Client: The target is a DUF4178 domain-containing protein from Acinetobacter: MQEELLLLEQGYKLVYDLKDWLINKHYDIELTHKITLDTNSIGGLKGNYGLYATDEWWRNIDNGNIETYVTSGTIIGLNEENTFMETNKVTTIKLDNEEREIYGGVDFTNEEIEIRYRNLFKIGNKIVTFYVLDKLKEDDTWNDIIEGRLGILPLVNKIYIKDY

The starting nanobody is: QVQLVESGGGLVRPGGSLRLSCAASGSTIDAYDMGWYRQAPGKQRELVARISFLRNFKYADSVKGRFTISRDNAKNAVYLQMNSLKPEDTAVYYCNAVDMTKDPEEYWGQGTQVTVSS

Folding the sequences together gives this model.
């Protein structure tokens, strides 16, 4: 909240918000729920904090019951995959105050995000990403954002980008 | 009961690009975690990239910055865009599918050869 207001005052733009993204994703949300609730399923979210994207789940984020994580850095690489009808972008980010780089980002096949903010995803721009760290049923890793932590799924909640 | 067919392999010069496709049939991939693996002669099969049904992804360190995995559930397909190819990327590339609704069914394609050579 206050952290995000400071970013806006510094000229950052909100380019991704998970809550807004999910407004029209009822099928995807329901599929996630079915896999969580299926006792025979080995995969998916564990459901420790409520079912994905429900009011309970969002309340657990707001109350601090789900761990969150923030990265801050500079885009130093940008890989694109162009299909006939879609463009996907994966960023390489040099983290502030760290000696490491991360390779990851939101899948930008969402046309709404792609259209509005395409030009902000470029080398040299500053980027701040807010993650929610949910739990997986399996002891696996899906992203190198939080190294060495098995069974944690870092879900992108918000992305802020500042153009130079 | 998903069947996977890879395509798009071939011979390419170092620094070049290829795009691999994996067409799935017999079942929709919506509830599958999908992946690309590769195997060079005399080596063990290794992960290249994975994409979950929630569209989280993971890459082997050796391909970060160069390869991009994607999925298109409407076309029942998964892709691997390979840029800045190196001779070390030479291998047979396999598509993999893991059914997230069932205990431990993995499915594999037959593979497509990628050769990076001058």
């Amino acid at each position: 909240m206050q952290e995000e207001l400071l970013l806006l005052e510094q000229g950052y733009k909100l380019v991704y918000d998970l809550k807004d993204w999910l407004i029209n994703k009822h099928y995807d949300i329901e599929l996630t729920h079915k896999i969580t609730l299926d006792t025979n399923s080995i995969g998916g979210l564990k459901g420790n904090y409520g079912l994905y994207a429900t009011d309970e789940w969002w309340r657990n984020i707001d109350n601090g019951n789900i761990e969150t994580y923030v990265t801050s850095g500079t885009i130093i690489g940008l890989n694109e995959e162009n299909t006939f009808m879609e463009t996907n972008k994966v960023t390489t980010i040099k983290l502030d105050n760290e000696e490491r780089e991360i390779y990851g980002g939101v899948d930008f096949t969402n046309e709404e995000i792609e259209i509005r903010y395409r030009n902000l995803f470029k080398i040299g721009n500053k980027i701040v990403t807010f993650y929610v760290l949910d739990k997986l049923k399996e002891d696996d890793t899906w992203n190198d954002i939080i190294e060495g932590r098995l069974g944690i799924l870092p879900l992108v909640n918000k992305i802020y980008i500042k153009d130079y | 009961q998903v069947q996977l067919v890879e395509s798009g392999g071939g011979l390419v010069r170092p620094g070049g690009s290829l795009r691999l496709s994996c067409a799935a049939s017999g079942s929709t991939i919506d509830a599958y975690d999908m992946g690309w693996y590769r195997q060079a002669p005399g080596k063990q099969r290794e992960l290249v990239a994975r994409i979950s049904f929630l569209r989280n992804f993971k890459y082997a360190d050796s391909v970060k910055g160069r390869f991009t995995i994607s999925r298109d559930n409407a076309k029942n397909a998964v892709y691997l865009q390979m840029n800045s190819l190196k001779p070390e990327d030479t291998a047979v590339y396999y598509c993999n599918a893991v059914d997230m609704t069932k205990d431990p069914e993995e499915y594999w394609g037959q593979g497509t050869q990628v050769t990076v050579s001058s």

Where do they meet?

Consultant: All structures and binding changes here come from computer predictions, not from experiments. Numbering is sequential along each chain, with no antibody scheme.

The nanobody's CDR2 lies against target Thr32, Ile35 and Leu45 and extends to target Val90 and Tyr103. Several binder side chains surround target Trp142, while CDR1 reaches target Tyr27 and CDR3 meets the loop around target Ser41. Binder arginines and lysines, some from the framework, pair with target Glu81, Asp107, Asp140 and Asp144. This design is our initial incumbent, the best so far.

Client: What do p.Arg55Gly and p.Phe57Thr do? Arg55 forms a salt bridge with target Asp107, and Phe57 rests on target Val90 and Gly105.

Consultant: Predicted affinity falls. Gly55 makes no lasting contact, Thr57 only grazes target Trp142, and binder Ser70 loses its hydrogen bond to target Glu81. Giving up a charge pair and packing for so little probably explains it.

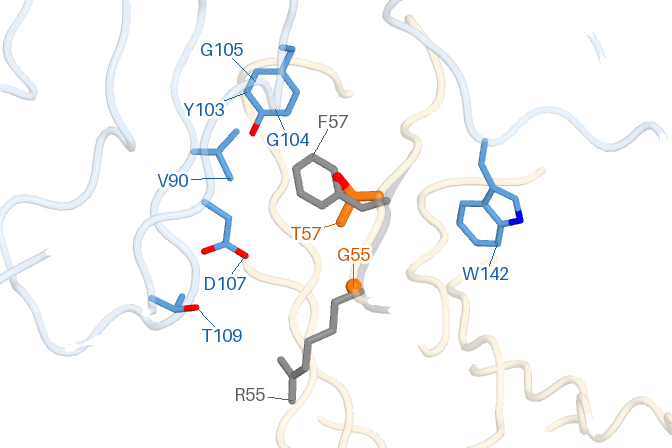
Edits p.Arg55Gly and p.Phe57Thr near target Val90 and Asp107, with old side chains gray, new ones orange and target residues blue. The close-ups each come from a single predicted structure, whose polar contacts are dashed; the description keeps to bonds found in a majority of the models.

Client: And p.Ser52Arg with p.Phe53Tyr? Ser52 touches target Trp142, and Phe53 lies against target Thr32, Ile35 and Gly44.

Consultant: This variant is predicted to bind far worse. It cannot be placed reliably, so its contacts are unknown. Arginine may be too bulky for serine's spot, but neither edit is isolated.

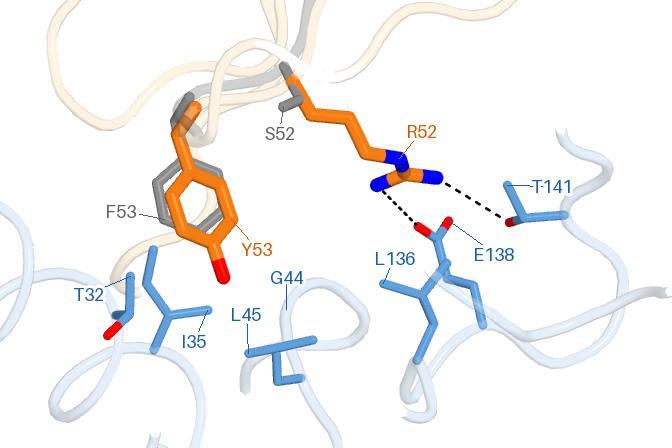
Edits p.Ser52Arg and p.Phe53Tyr with target Thr32, Ile35 and Glu138.

Client: What about p.Asp33Ile, p.Tyr59Ser and p.Lys102Thr? Asp33 contacts target Trp142, Tyr59 leans on target Tyr103, and Lys102 brushes target Asn40 and Ile42.

Consultant: The predicted effect is negative. Ile33 still meets target Trp142, Thr102 touches target Asn40, and Ser59 hydrogen-bonds to target Asp144, which loses its salt bridge to binder Lys58. That loss and the missing ring at 59 may outweigh the gains.

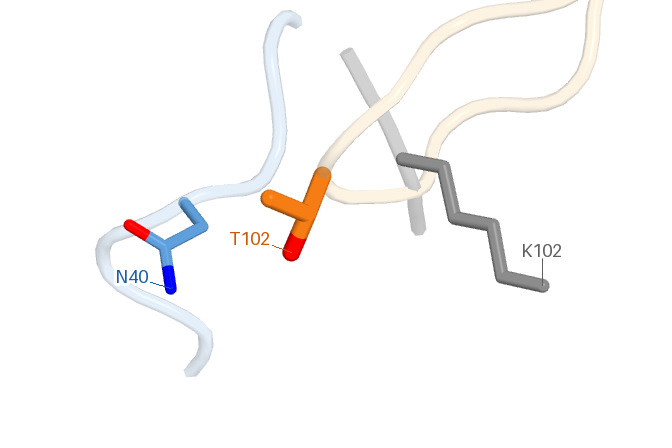
Edit p.Lys102Thr beside target Asn40.

Client: Suppose p.Asp33Glu, beside target Trp142, comes with p.Phe57Leu, over target Val90 and Gly105?

Consultant: Predicted affinity falls sharply. Glu33 sits near target Glu138, and Leu57 hardly reaches target Asp144. Binder Arg50 loses its salt bridge to target Asp140, and binder Ser52 leaves target Trp142. Repulsion between the glutamates could be unsettling this cluster, though the leucine may contribute.

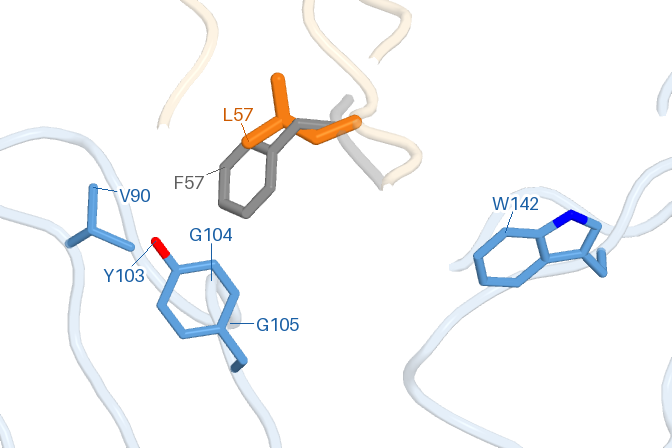
Edit p.Phe57Leu with target Val90, Tyr103 and Gly105.

Client: Take p.Phe53Ser, p.Phe57Thr and p.Lys102Pro. The two rings cover the patches at target Ile35 and Val90, while the lysine skims target Asn40 and Ile42.

Consultant: That is expected to be a much weaker binder, and no dependable pose emerges. Swapping two rings for small polar groups plausibly removes too much packing, and proline might also distort CDR3.

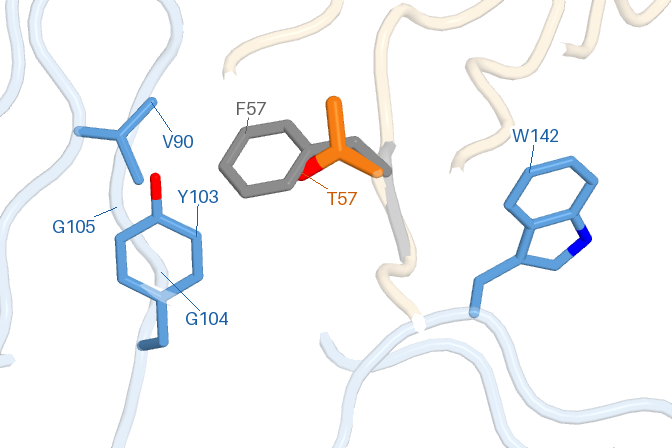
Edit p.Phe57Thr, overlaid on the earlier design's pose, near target Val90 and Gly105.

Client: How does p.Asn56Ile fare alone? Asn56 touches target Trp142 and Leu153.

Consultant: Predicted affinity is essentially unchanged, so the incumbent stays. Of those two contacts, Ile56 keeps only Leu153. Binder Phe57 gains contact with target Asn88, while binder Gln81 loses target Glu81. Extra hydrophobicity here seems to buy nothing.

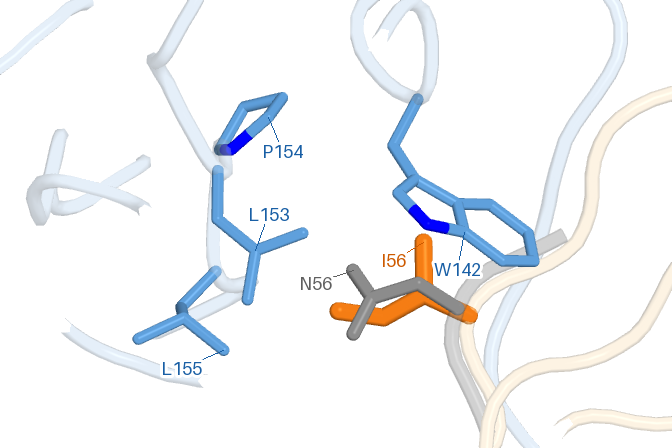
Edit p.Asn56Ile beside target Trp142 and Leu153.

Client: And p.Phe53Ile, p.Arg55Lys and p.Phe57Ile? These replace the rings at target Ile35 and Val90 and the partner of target Asp107.

Consultant: Together they are predicted to diminish binding greatly, leaving no trustworthy pose. Hydrophobic character and charge are preserved, which suggests that shape or reach matters at one or more of these positions.

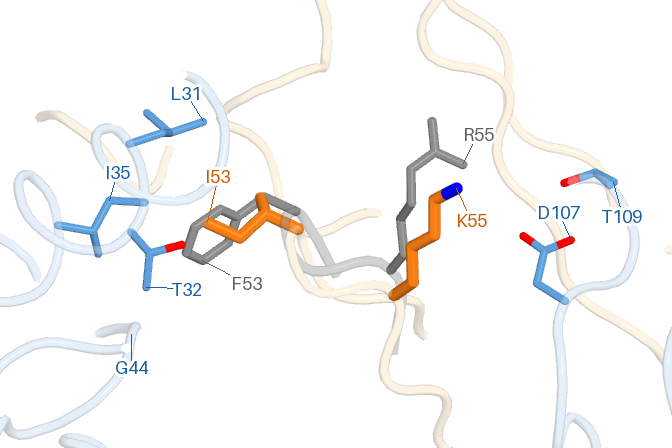
Edits p.Phe53Ile and p.Arg55Lys with target Thr32, Ile35 and Asp107.

Client: What of p.Phe57Gln alone, replacing the ring on target Val90 and Gly105?

Consultant: Predicted affinity rises, and this variant becomes the incumbent. Gln57 hydrogen-bonds to target Asn88, as does the backbone of binder Ile69. Binder Arg55 adds a salt bridge to target Glu86, and binder Lys58 bonds to the backbone of target Thr141, although binder Gln81 leaves target Glu81. An amide can pair with asparagine as phenylalanine cannot, and it apparently helps its neighbours settle too.

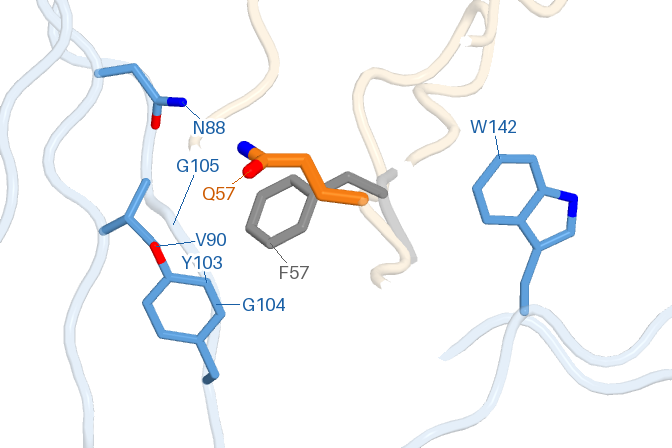
Edit p.Phe57Gln with target Asn88, Val90 and Gly105.

Client: With Gln57 in place, consider p.Ala31Val, p.Ile51Asn and p.Tyr59Phe. Ala31 meets target Leu31, Ile51 grazes target Trp142, and Tyr59 rests on target Tyr103.

Consultant: The predicted effect is strongly negative, with no placement reliable enough to read contacts from. Ile51 usually points into a nanobody's core, so asparagine might undermine CDR2, but the other edits cannot be cleared.

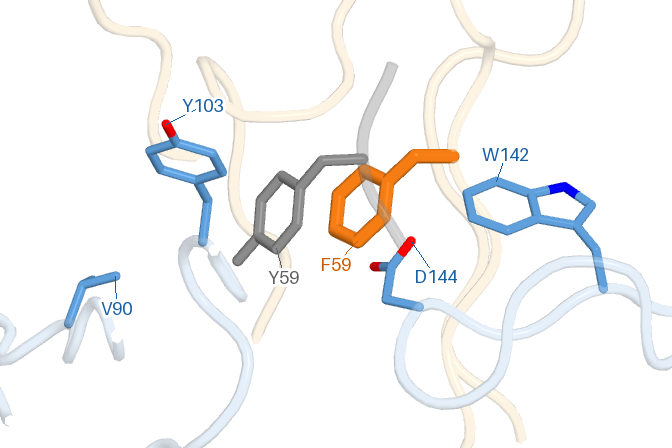
Edit p.Tyr59Phe near target Tyr103 and Asp144.

Client: What happens with just p.Tyr59Trp, at that contact with target Tyr103?

Consultant: It is predicted to bind worse. Trp59 spreads over target Val90, Tyr103 and Gly104, and some contacts form elsewhere, but both hydrogen bonds to target Asn88 vanish, as does the one from binder Gly65 to target Asn79. The larger ring probably displaces that polar network.

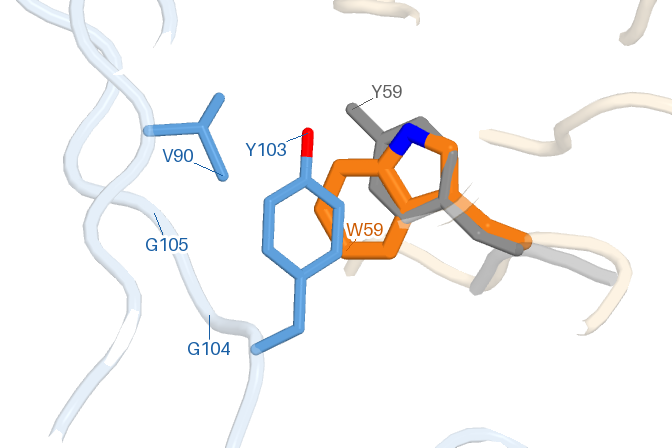
Edit p.Tyr59Trp with target Val90, Tyr103 and Gly104.

Client: And p.Leu54Ile? Leu54 nestles against target Thr32, Leu45 and Tyr52.

Consultant: The predicted effect is neutral, and the incumbent is retained. Ile54 makes only light contact with target Thr32, Leu45, Leu153 and Leu155. This largely nonpolar patch seems to accept either isomer.

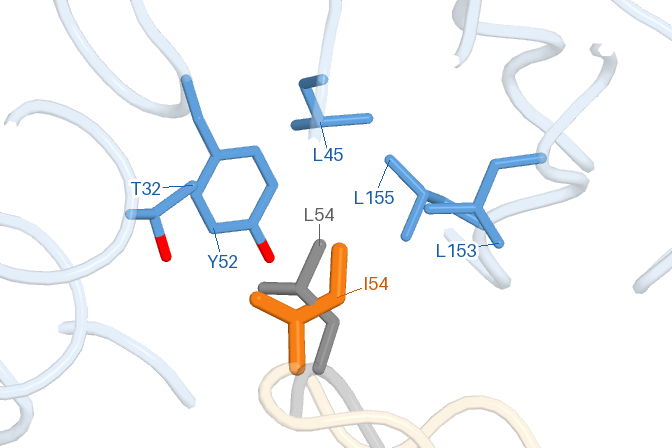
Edit p.Leu54Ile among target Thr32, Leu45 and Tyr52.

Client: How about p.Arg50Met, p.Phe53Tyr and p.Gln57Leu? Arg50 pairs with target Asp140 and lies on target Trp142, Phe53 covers target Thr32, Ile35 and Gly44, and Gln57 bonds to target Asn88.

Consultant: Predicted affinity falls steeply. Met50 finds no stable partner, Tyr53 keeps target Thr32 and Ile35, and Leu57 rests on target Val90 and Gly104. Binder Arg55 also loses target Glu86. Nonpolar side chains at 50 and 57 cannot replace a salt bridge and a hydrogen bond, which is the likely cost.

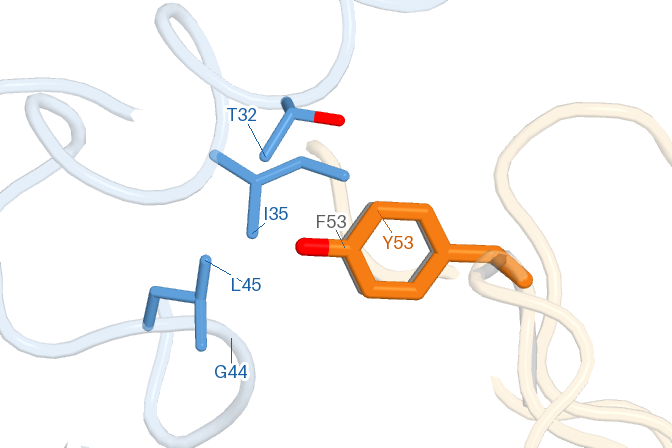
Edit p.Phe53Tyr with target Thr32, Ile35 and Gly44.

Client: What do p.Arg50Ser, p.Leu54Lys and p.Tyr59Arg give? Arg50 holds target Asp140 and Trp142, Leu54 occupies the patch at target Leu45, and Tyr59 meets target Tyr103.

Consultant: The variant is expected to be a far weaker binder, and its position on the target is uncertain. A lost salt bridge, a charge in a nonpolar patch and a missing ring could each contribute.

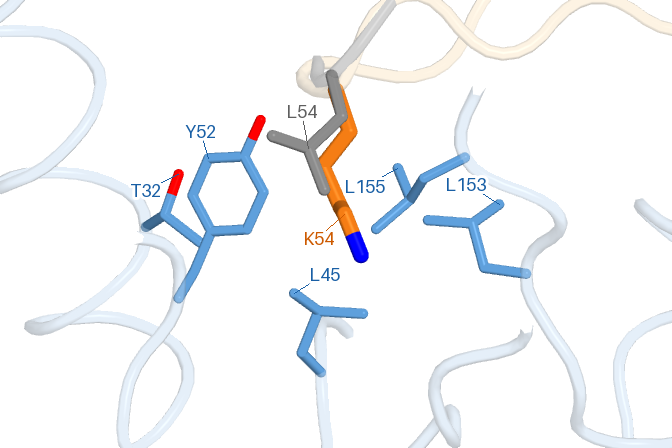
Edit p.Leu54Lys, overlaid on the earlier design's pose, near target Leu45 and Tyr52.

Client: And p.Phe53Tyr with p.Thr101Leu? Both old residues touch target Ile35, and Phe53 also meets target Thr32 and Gly44.

Consultant: This pair is predicted to boost binding, and both edits join the incumbent. Tyr53 keeps all three contacts, Leu101 spans target Lys34 and Ile35, and binder Asn56 gains contact with target Trp142. Leucine may cover the helix more fully, though neither edit can take sole credit. Tyrosine evidently can fit, so the earlier variants carrying it probably suffer from their other edits.

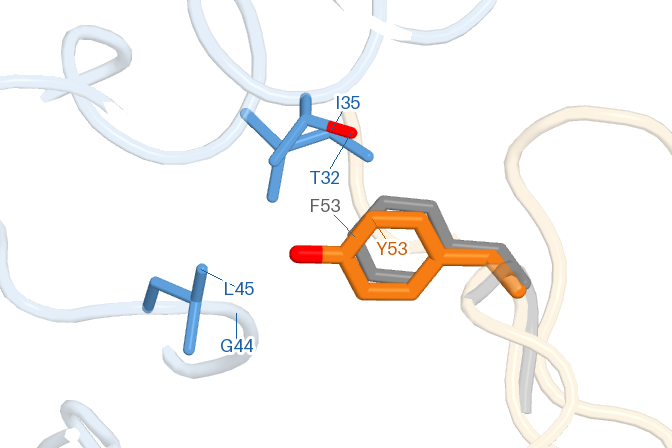
Edit p.Phe53Tyr beside target Thr32, Ile35, Gly44 and Leu45.

Client: What does p.Tyr59Asn do, where the ring lies on target Tyr103?

Consultant: It is predicted to diminish binding. Asn59 hydrogen-bonds to target Asp144 instead. Binder Arg19 switches from target Glu81 to Glu86, binder Leu54 loses target Tyr52, and binder Asn56 loses target Trp142. Alongside the tryptophan result, this suggests that tyrosine's size and shape suit the position.

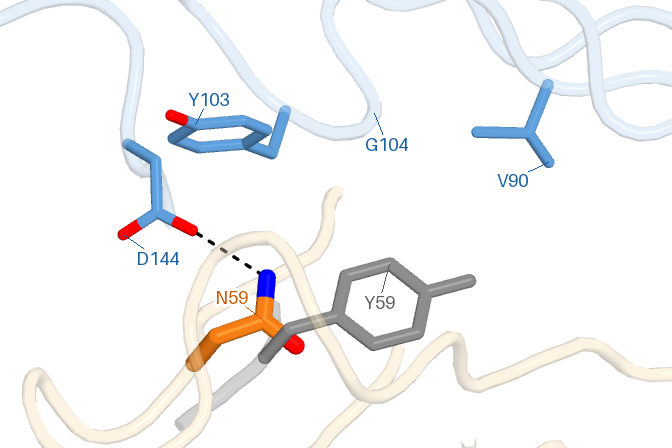
Edit p.Tyr59Asn with target Tyr103 and Asp144.

Client: And p.Asp33Asn, p.Leu54Ile and p.Pro104Glu? Asp33 touches target Trp142, Leu54 meets target Thr32, Leu45 and Tyr52, and Pro104 rests on target Ile42.

Consultant: This variant is predicted to bind better and becomes the incumbent. Asn33 and Ile54 keep those contacts, with Ile54 adding target Leu155. Glu104 still touches target Ile42 and hydrogen-bonds to target Ser41 and the backbone of target Ile42 and Gly43. Binder Asp30 loses its hydrogen bond to target Tyr27. Since p.Leu54Ile alone is neutral in an earlier background, the gain may come from glutamate gripping the loop or from removing a negative charge near the target's acids.

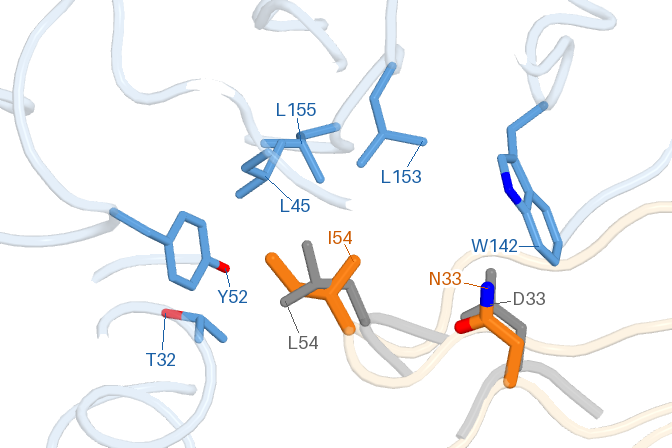
Edits p.Asp33Asn and p.Leu54Ile with target Leu45, Trp142 and Leu155.

Client: Which design is best overall?

Consultant: That one, which is predicted to bind far better than the start. It carries p.Asp33Asn, p.Phe53Tyr, p.Leu54Ile, p.Phe57Gln, p.Thr101Leu and p.Pro104Glu: QVQLVESGGGLVRPGGSLRLSCAASGSTIDAYNMGWYRQAPGKQRELVARISYIRNQKYADSVKGRFTISRDNAKNAVYLQMNSLKPEDTAVYYCNAVDMLKDEEEYWGQGTQVTVSS

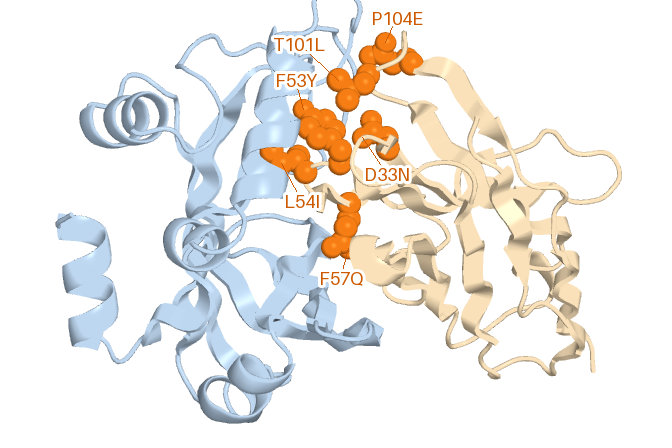
The whole final complex, with the target pale blue, the binder pale orange and side chains that differ from the start as orange spheres.

Client: So what does this target want from a binder?

Consultant: The predictions favor an interface carried by CDR2: an aromatic ring at 53 against target Thr32 and Ile35, leucine or isoleucine at 54, glutamine at 57 to bond with target Asn88, and tyrosine at 59 on target Tyr103. Single edits support the choices at 57 and 59 most directly.

They also favor keeping binder Arg50, Arg55 and Lys58 opposite the target's acids, with compact residues at binder 33 and 52 around target Trp142. In CDR3, they favor leucine at 101 beside Met100 and a hydrogen-bond acceptor such as glutamate at 104, although these preferences rest on contacts and combined edits.

They argue against tryptophan or asparagine at 59 and, less certainly, against bulk at 52, glutamate at 33, charge at 54, or stripping CDR2 of several rings and salt bridges at once.